A single histidine, wedged between two aspartates in a helix, stands out in this binding site. Around it lie small and greasy helical side chains, more acids, and a stretch of strand. The target is a DUF960 domain-containing protein from Lactobacillaceae.

Target sequence: MFQATDKRFATIAVASQLPDALIDALWLIIDHDLQGVFPLKNLLQFSIAANDQNNVQISFDSETTGDQIAIDTQAAYHTSYPETVLAYDDGHSQTILLPSDVDQD

The binder is a nanobody, numbered sequentially along its chain rather than by an antibody scheme.

Starting design: QVQLQESGGGLVQPGGSLRLSCAASGSLSSSDDVGWYRQVPGKERELVATILSGGLELFADSARGRFTISRGNAKNTVYLQMNNLKPEDTAVYYCWSLRKYPPREETWGQGTQVTVSS

Predicted structure:
């Protein structure tokens, strides 16, 4: 799951709430910090939070192994950023989306 | 096609500092992602620090506050300044770049050994 591909997208909700650089960071983390390290399911969950310098930290908790990865950025945290961001692989394309996107067909 | 060459590794005592350099044989665009990954034998390669094309810097939590990443003025060189080194920082450090604009092209250097030991 989540093999690198040109068929990667973000929903309008994600693109309107997250800077492109953080979306790029999510894909980089999948490709280089998660892939080959954890058995990945079709749906991945990331947390967006402020670290102790009020910069964005992106974290992933593996439900399969219980391990956690945290990646710090130098991007200032804004309370407008979603707390939870998902990545979904349907076997054809991969999408960054919000939990609210899953509730909408 | 870009080729990457690391330098600056070596043996250092705990608490010490090293500066790694990565020279690109071709032009790195300002739109490329660049960075450093490391690997301990028997483990998967892990992020140390990257600079995304927009200038956003990413760090492993273990490196935050101790390591600094930068690009040289000509943007064909990437540096990793490592301070307050610990034995757990011992690894092979790889320079890395990604051209995201088609065709997507990922490049790794050959690695440089960093050993933190008394």
């Amino acid at each position: 799951m989540f093999q690198a591909t040109d068929k990667r997208f973000a929903t309008i909700a994600v693109a309107s709430q997250l800077p492109d650089a953080l979306i790029d960071a999510l894909w980089l983390i999948i490709d280089h910090d998660l892939q080959g390290v954890f058995p990945l399911k079709n749906l991945l969950q990331f947390s967006i939070a402020a670290n102790d310098q009020n910069n964005v930290q992106i974290s992933f908790d593996s439900e399969t192994t219980g391990d956690q990865i945290a990646i710090d950025t130098q991007a200032a945290y804004h309370t407008s950023y979603p707390e939870t961001v998902l990545a979904y692989d349907d076997g054809h394309s991969q999408t960054i989306l919000l939990p609210s996107d899953v509730d909408q067909d | 096609q870009v080729q990457l060459q690391e330098s600056g590794g070596g043996l250092v005592q705990p608490g010490g500092s090293l500066r790694l350099s990565c020279a690109a044989s071709g032009s790195l665009s300002s739109s490329d992602d660049v960075g450093w990954y490391r690997q301990v034998p028997g483990k998967e390669r892990e992020l140390v620090a990257t600079i995304l094309s927009g200038g956003l810097e990413l760090f492993a939590d273990s490196a935050r506050g101790r390591f600094t990443i930068s690009r040289g003025n000509a943007k064909n060189t990437v540096y990793l300044q490592m301070n307050n080194l610990k034995p757990e920082d011992t690894a092979v450090y790889y320079c890395w770049s990604l051209r995201k604009y088609p065709p997507r092209e990922e490049t790794w250097g050959q690695g440089t050994q960093v050993t933190v030991s008394s």

Every structure and binding effect here, however plausible, is computed rather than measured.

At the outset, the binder's CDR2 covers the target's A21 and A25 and runs alongside its D72 to Q74. CDR3 reaches the target's D24, L28, D31 and that histidine, H32. Each step mutates the running best, initially this design.

E57→D with R104→S: keep or toss? Toss; predicted binding worsens sharply. In CDR2, E57 rests against the target's Q74 and shares a backbone hydrogen bond with it, while CDR3's R104 forms a salt bridge with the target's D31. Aspartate shortens one side chain and serine removes the other's charge, but the variant has no reliable pose to show which matters.

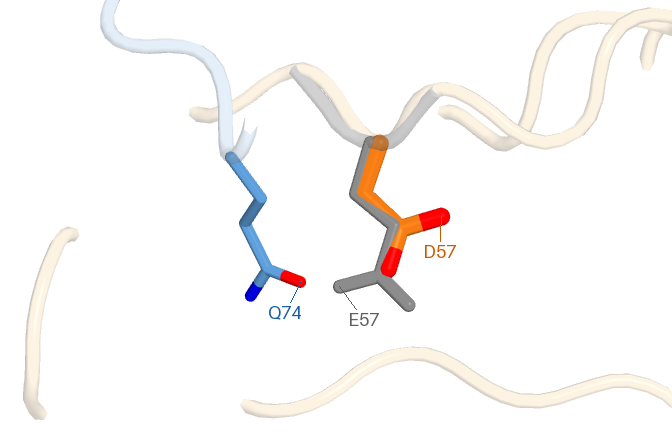
E57→D beside the target's Q74, with the old side chain gray, the new one orange and target residues blue. These views use one predicted model apiece and draw its polar contacts as dashes; the text goes by what most predictions agree on, which may be fewer bonds.

Would the binder bind better or worse after L52→K and F59→W? Much worse, apparently, with no dependable modelled pose. CDR2's L52 lies on the target's D24 and A25, and F59 touches its Q74 while bonding backbone to backbone with D72. Lysine might suit the acid but not the alanine, and tryptophan may be too large.

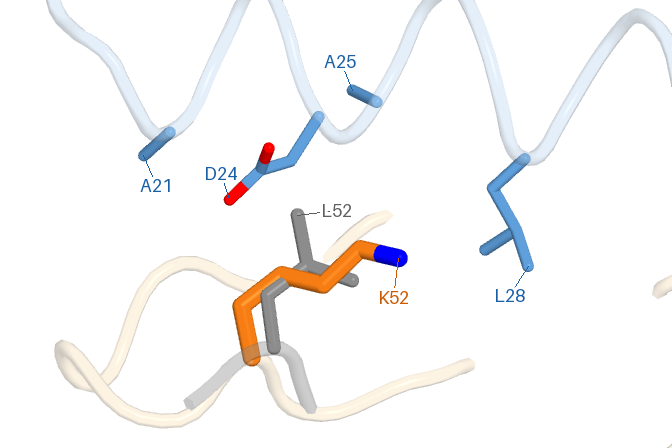
L52→K, laid onto the earlier pose, near the target's D24, A25 and L28.

With L58→R and F59→I, does the binder become less sticky? Yes, far less by prediction, and its placement is uncertain. L58 in CDR2 nestles against the target's A25 and T73, probably a poor home for a charge. Isoleucine also removes the ring that meets Q74.

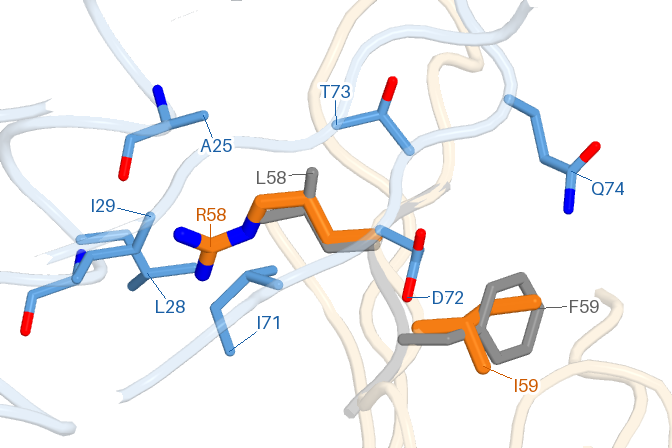
L58→R and F59→I, laid onto the earlier pose, near the target's A25, T73 and Q74.

What would you expect from F59→D plus R104→G? Expect much weaker binding, with no settled pose. Aspartate could bring a negative charge near the target's D72, and glycine cannot pair with its D31.

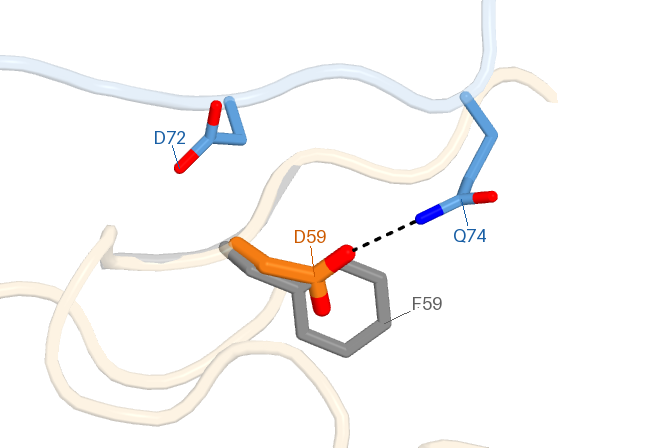
F59→D beside the target's D72 and Q74.

Is L58→W with F59→L worth keeping? No; computed binding falls steeply and no clear pose emerges. Both positions stay hydrophobic, so shape may be the issue: tryptophan could crowd the target's A25 and T73, while leucine offers Q74 no flat face.

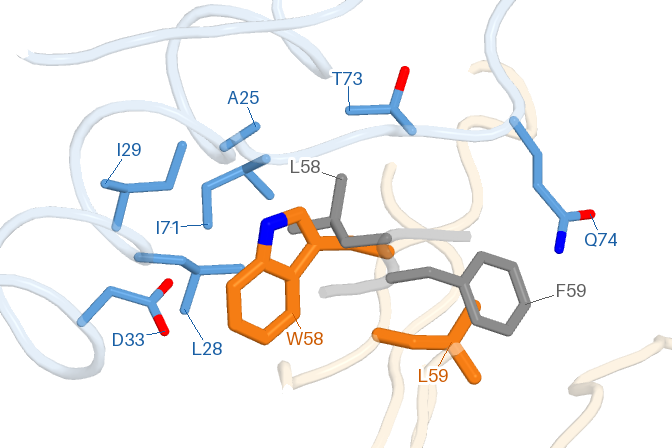
L58→W and F59→L near the target's A25, T73 and Q74.

Better or worse after L56→F and E57→I? Far worse, the prediction says, and without a trustworthy pose. CDR2's L56 fits among the target's A21, T73 and A75, where a rigid ring may not. Isoleucine also puts a branched, nonpolar group beside the target's polar Q74.

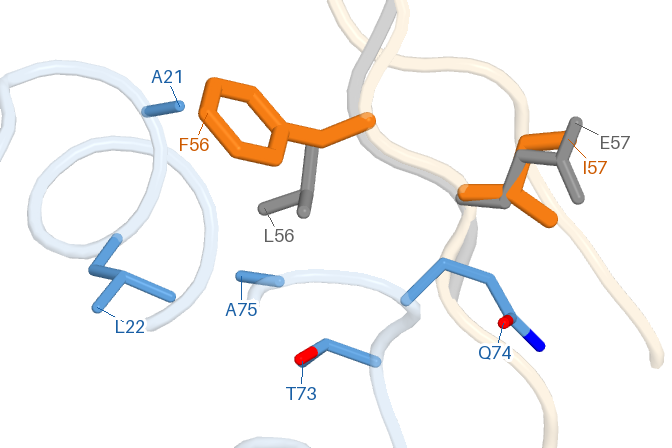
L56→F and E57→I, laid onto the earlier pose, near the target's A21, T73, Q74 and A75.

Do L56→Y and F59→S loosen the binder's grip? Yes, greatly, in the model, which cannot place it reliably. Tyrosine adds bulk by the target's A21 and A75, while serine leaves little to cover Q74. Either could be responsible.

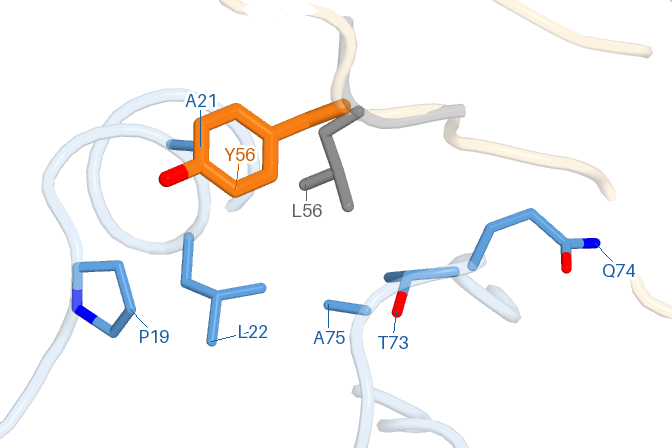
L56→Y, laid onto the earlier pose, near the target's A21, T73 and A75.

What should F59→L and K100→Q do? Expect a large drop in binding, with the pose unresolved. Besides losing the ring at Q74, the binder gives up the CDR3 charge that pairs with the target's D24.

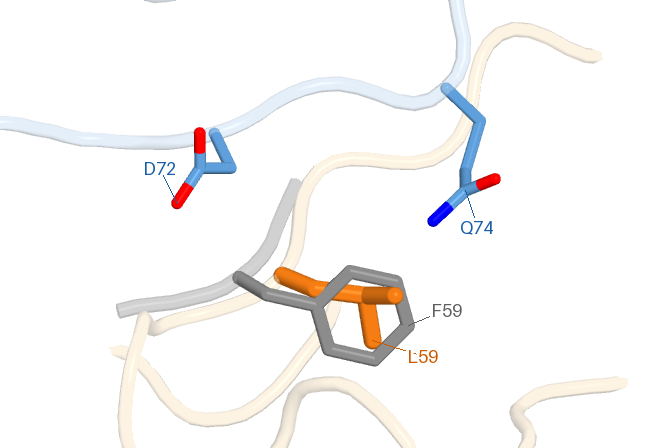
F59→L beside the target's D72 and Q74.

L52→Y with E57→H: keep or toss? Toss; predicted binding is much poorer. Rings replace the side chains lying on the target's D24, A25 and Q74. They may fit badly, though no firm pose confirms it.

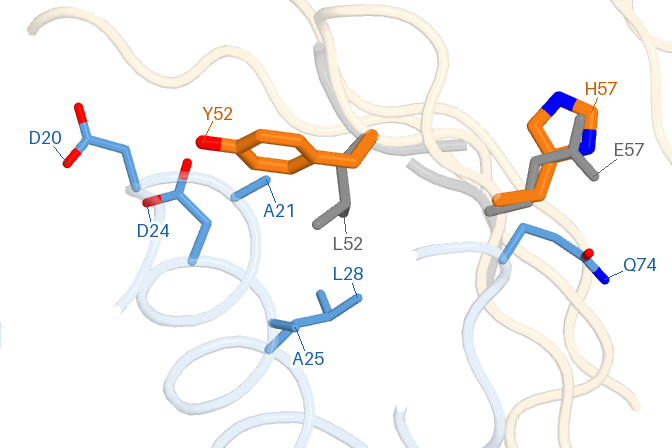
L52→Y and E57→H, laid onto the earlier pose, near the target's D24, A25 and Q74.

Would L52→Y and R104→G help or hurt? They are predicted to hurt badly, leaving no convincing pose. Tyrosine enlarges a side chain already against the target's helix, and glycine removes the D31 salt bridge while making CDR3 more flexible.

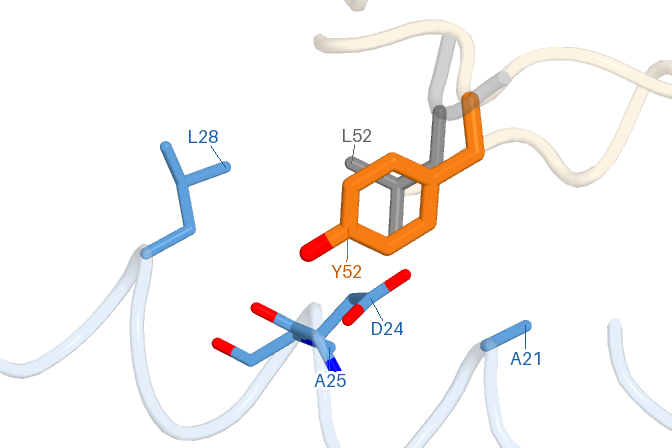
L52→Y, laid onto the earlier pose, near the target's D24, A25 and L28.

With R104→Y alone, is the binder less sticky? No, about equally sticky by prediction. The salt bridge to the target's D31 disappears and tyrosine finds no steady partner, suggesting that the bridge contributes little. The starting design remains the running best.

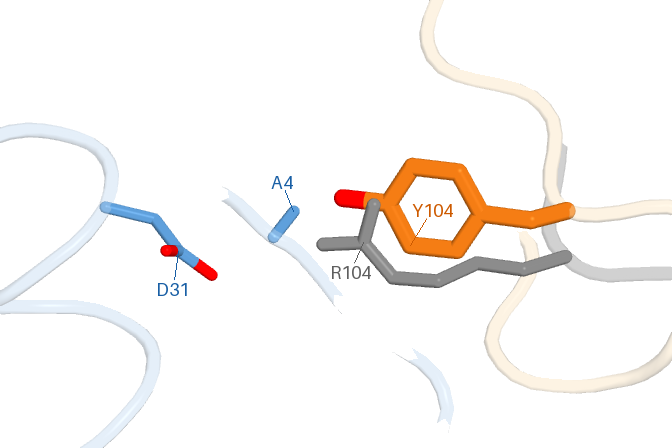
R104→Y near the target's A4 and D31.

What would you expect of L56→G with F59→L? Expect far weaker binding and an uncertain pose. Glycine removes the side chain covering the target's A21, T73 and A75, and leucine replaces the ring at Q74, so CDR2 probably loses support in two places.

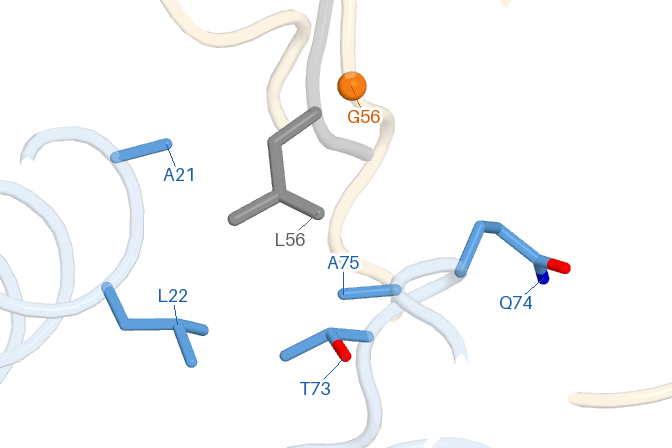
L56→G, laid onto the earlier pose, near the target's A21, T73 and A75.

L98→T with E106→T: keep or toss? Keep; predicted binding improves. In CDR3, L98 has no steady target contact and E106 hydrogen-bonds to the target's H32. Afterwards, T98 supplies a hydrogen bond to H32 and T106 rests against it. Threonine, with a hydroxyl and a methyl, suits both jobs, and shedding an acid may help near this acidic helix.

The binder's framework R45 also gains hydrogen bonds to the backbone of the target's H32 and Q35, and its CDR1 D33 meets the target's L28. Neither mutation can claim the gain alone, and both enter the running best.

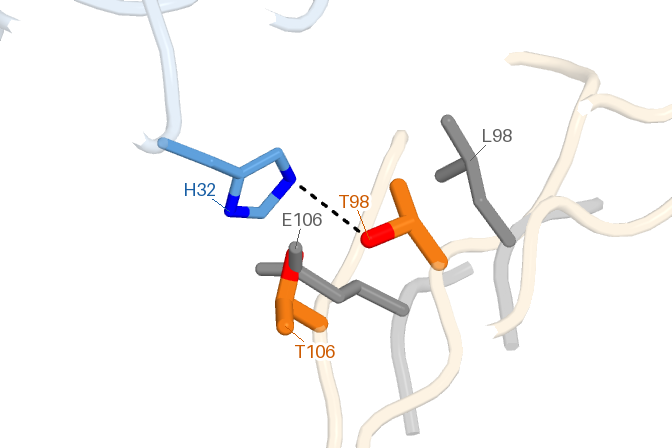
E106→T and L98→T around the target's H32.

Would binding be better or worse after T50→V? Better, by prediction. This CDR2 threonine lies against the target's L28, yet the similarly sized valine only grazes it, so direct contact does not explain the gain. Replacing a hydroxyl with a methyl may let neighbours settle differently. The binder's framework Y37 now touches and hydrogen-bonds to the target's D33, while R45 lets go of Q35 and V37. V50 joins the running best.

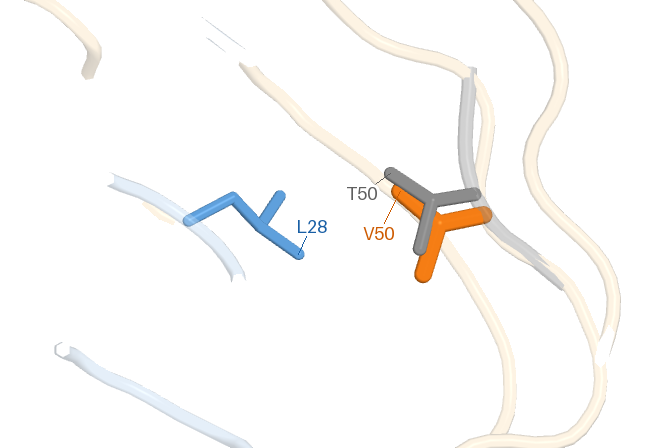
T50→V beside the target's L28.

Do E57→I and T106→R make the binder less sticky? Yes, the predicted loss is large, and no reliable pose remains. Isoleucine could disturb the backbone pairing with the target's Q74, while arginine puts a long, charged chain where compact threonine meets H32. The running best stands.

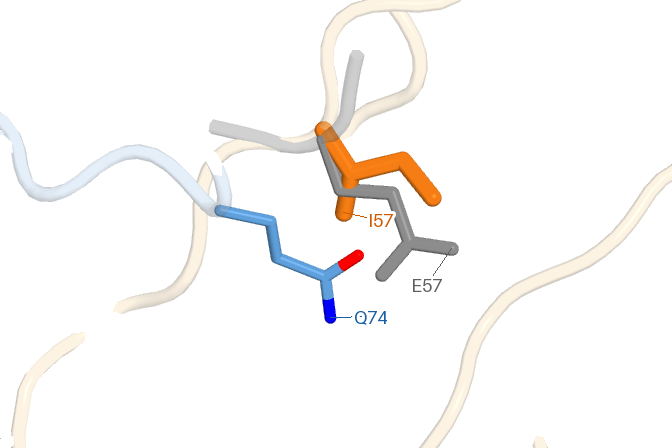
E57→I beside the target's Q74.

What would you expect from W96→I with R104→Y? Expect stronger binding, probably. CDR3's W96 touches the target's L28 and H32, and isoleucine keeps only H32. R104, which in the running best just brushes the target's T5 and D6, becomes a tyrosine that lies against both, plausibly helped by its broad ring. The binder's L47 stops packing against the target's D33 but retains its hydrogen bond.

Because R104→Y alone makes no predicted difference in the starting design, the gain could come from I96, the altered surroundings or the combination. Both mutations are carried forward.

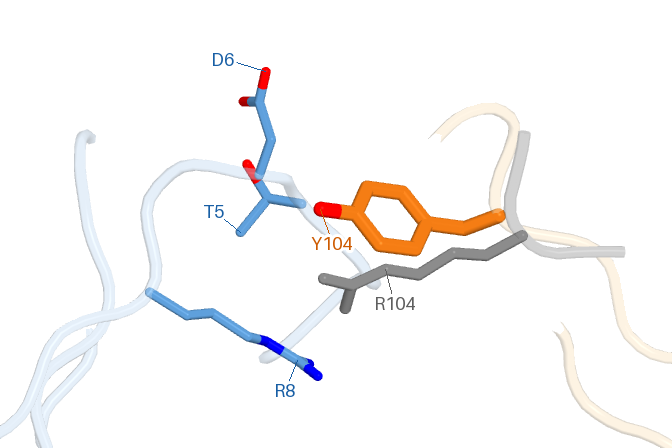
R104→Y near the target's T5, D6 and R8.

The overall best carries T50→V, W96→I, L98→T, R104→Y and E106→T, and is predicted to bind far better than the start, in a confidently modelled pose.

Final design: QVQLQESGGGLVQPGGSLRLSCAASGSLSSSDDVGWYRQVPGKERELVAVILSGGLELFADSARGRFTISRGNAKNTVYLQMNNLKPEDTAVYYCISTRKYPPYETTWGQGTQVTVSS

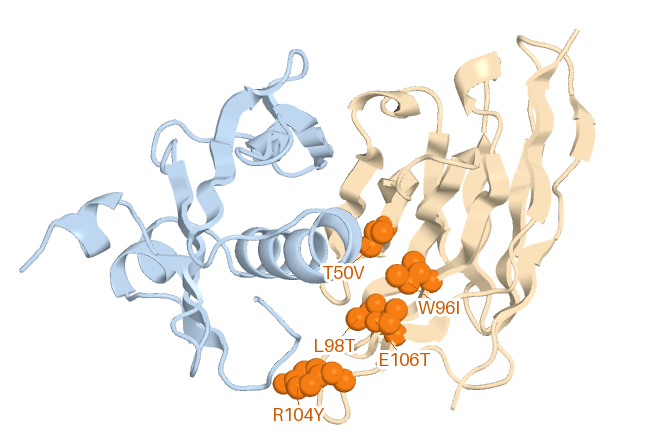
The whole final complex, with the target pale blue, the binder pale orange and side chains that differ from the start as orange spheres.

So what does this target want? The predictions favor leucines at binder positions 52, 56 and 58, covering the target's A21, A25, L28 and T73, along with E57 against its Q74 and F59 backbone-paired with its D72. They disfavor rings, charges or glycine in place of those leucines, and replacements at 57 or 59, although each such mutation comes with a second and none is individually to blame.

Around the target's H32, the predictions favor compact side chains: a hydrogen-bonding threonine at 98, with T106 and I96 packed alongside. Nonpolar valine is preferred over threonine at 50, and tyrosine at 104 suits the target's T5 and D6 in this setting. The untested framework residues also carry the modelled interface, with Y37 and L47 bonding to the target's D33, R45 to its H32 backbone, and R64 pairing with its D52 and D72. Not every acid seems to need a positive partner, since the best design does without the starting salt bridges to the target's D24 and D31.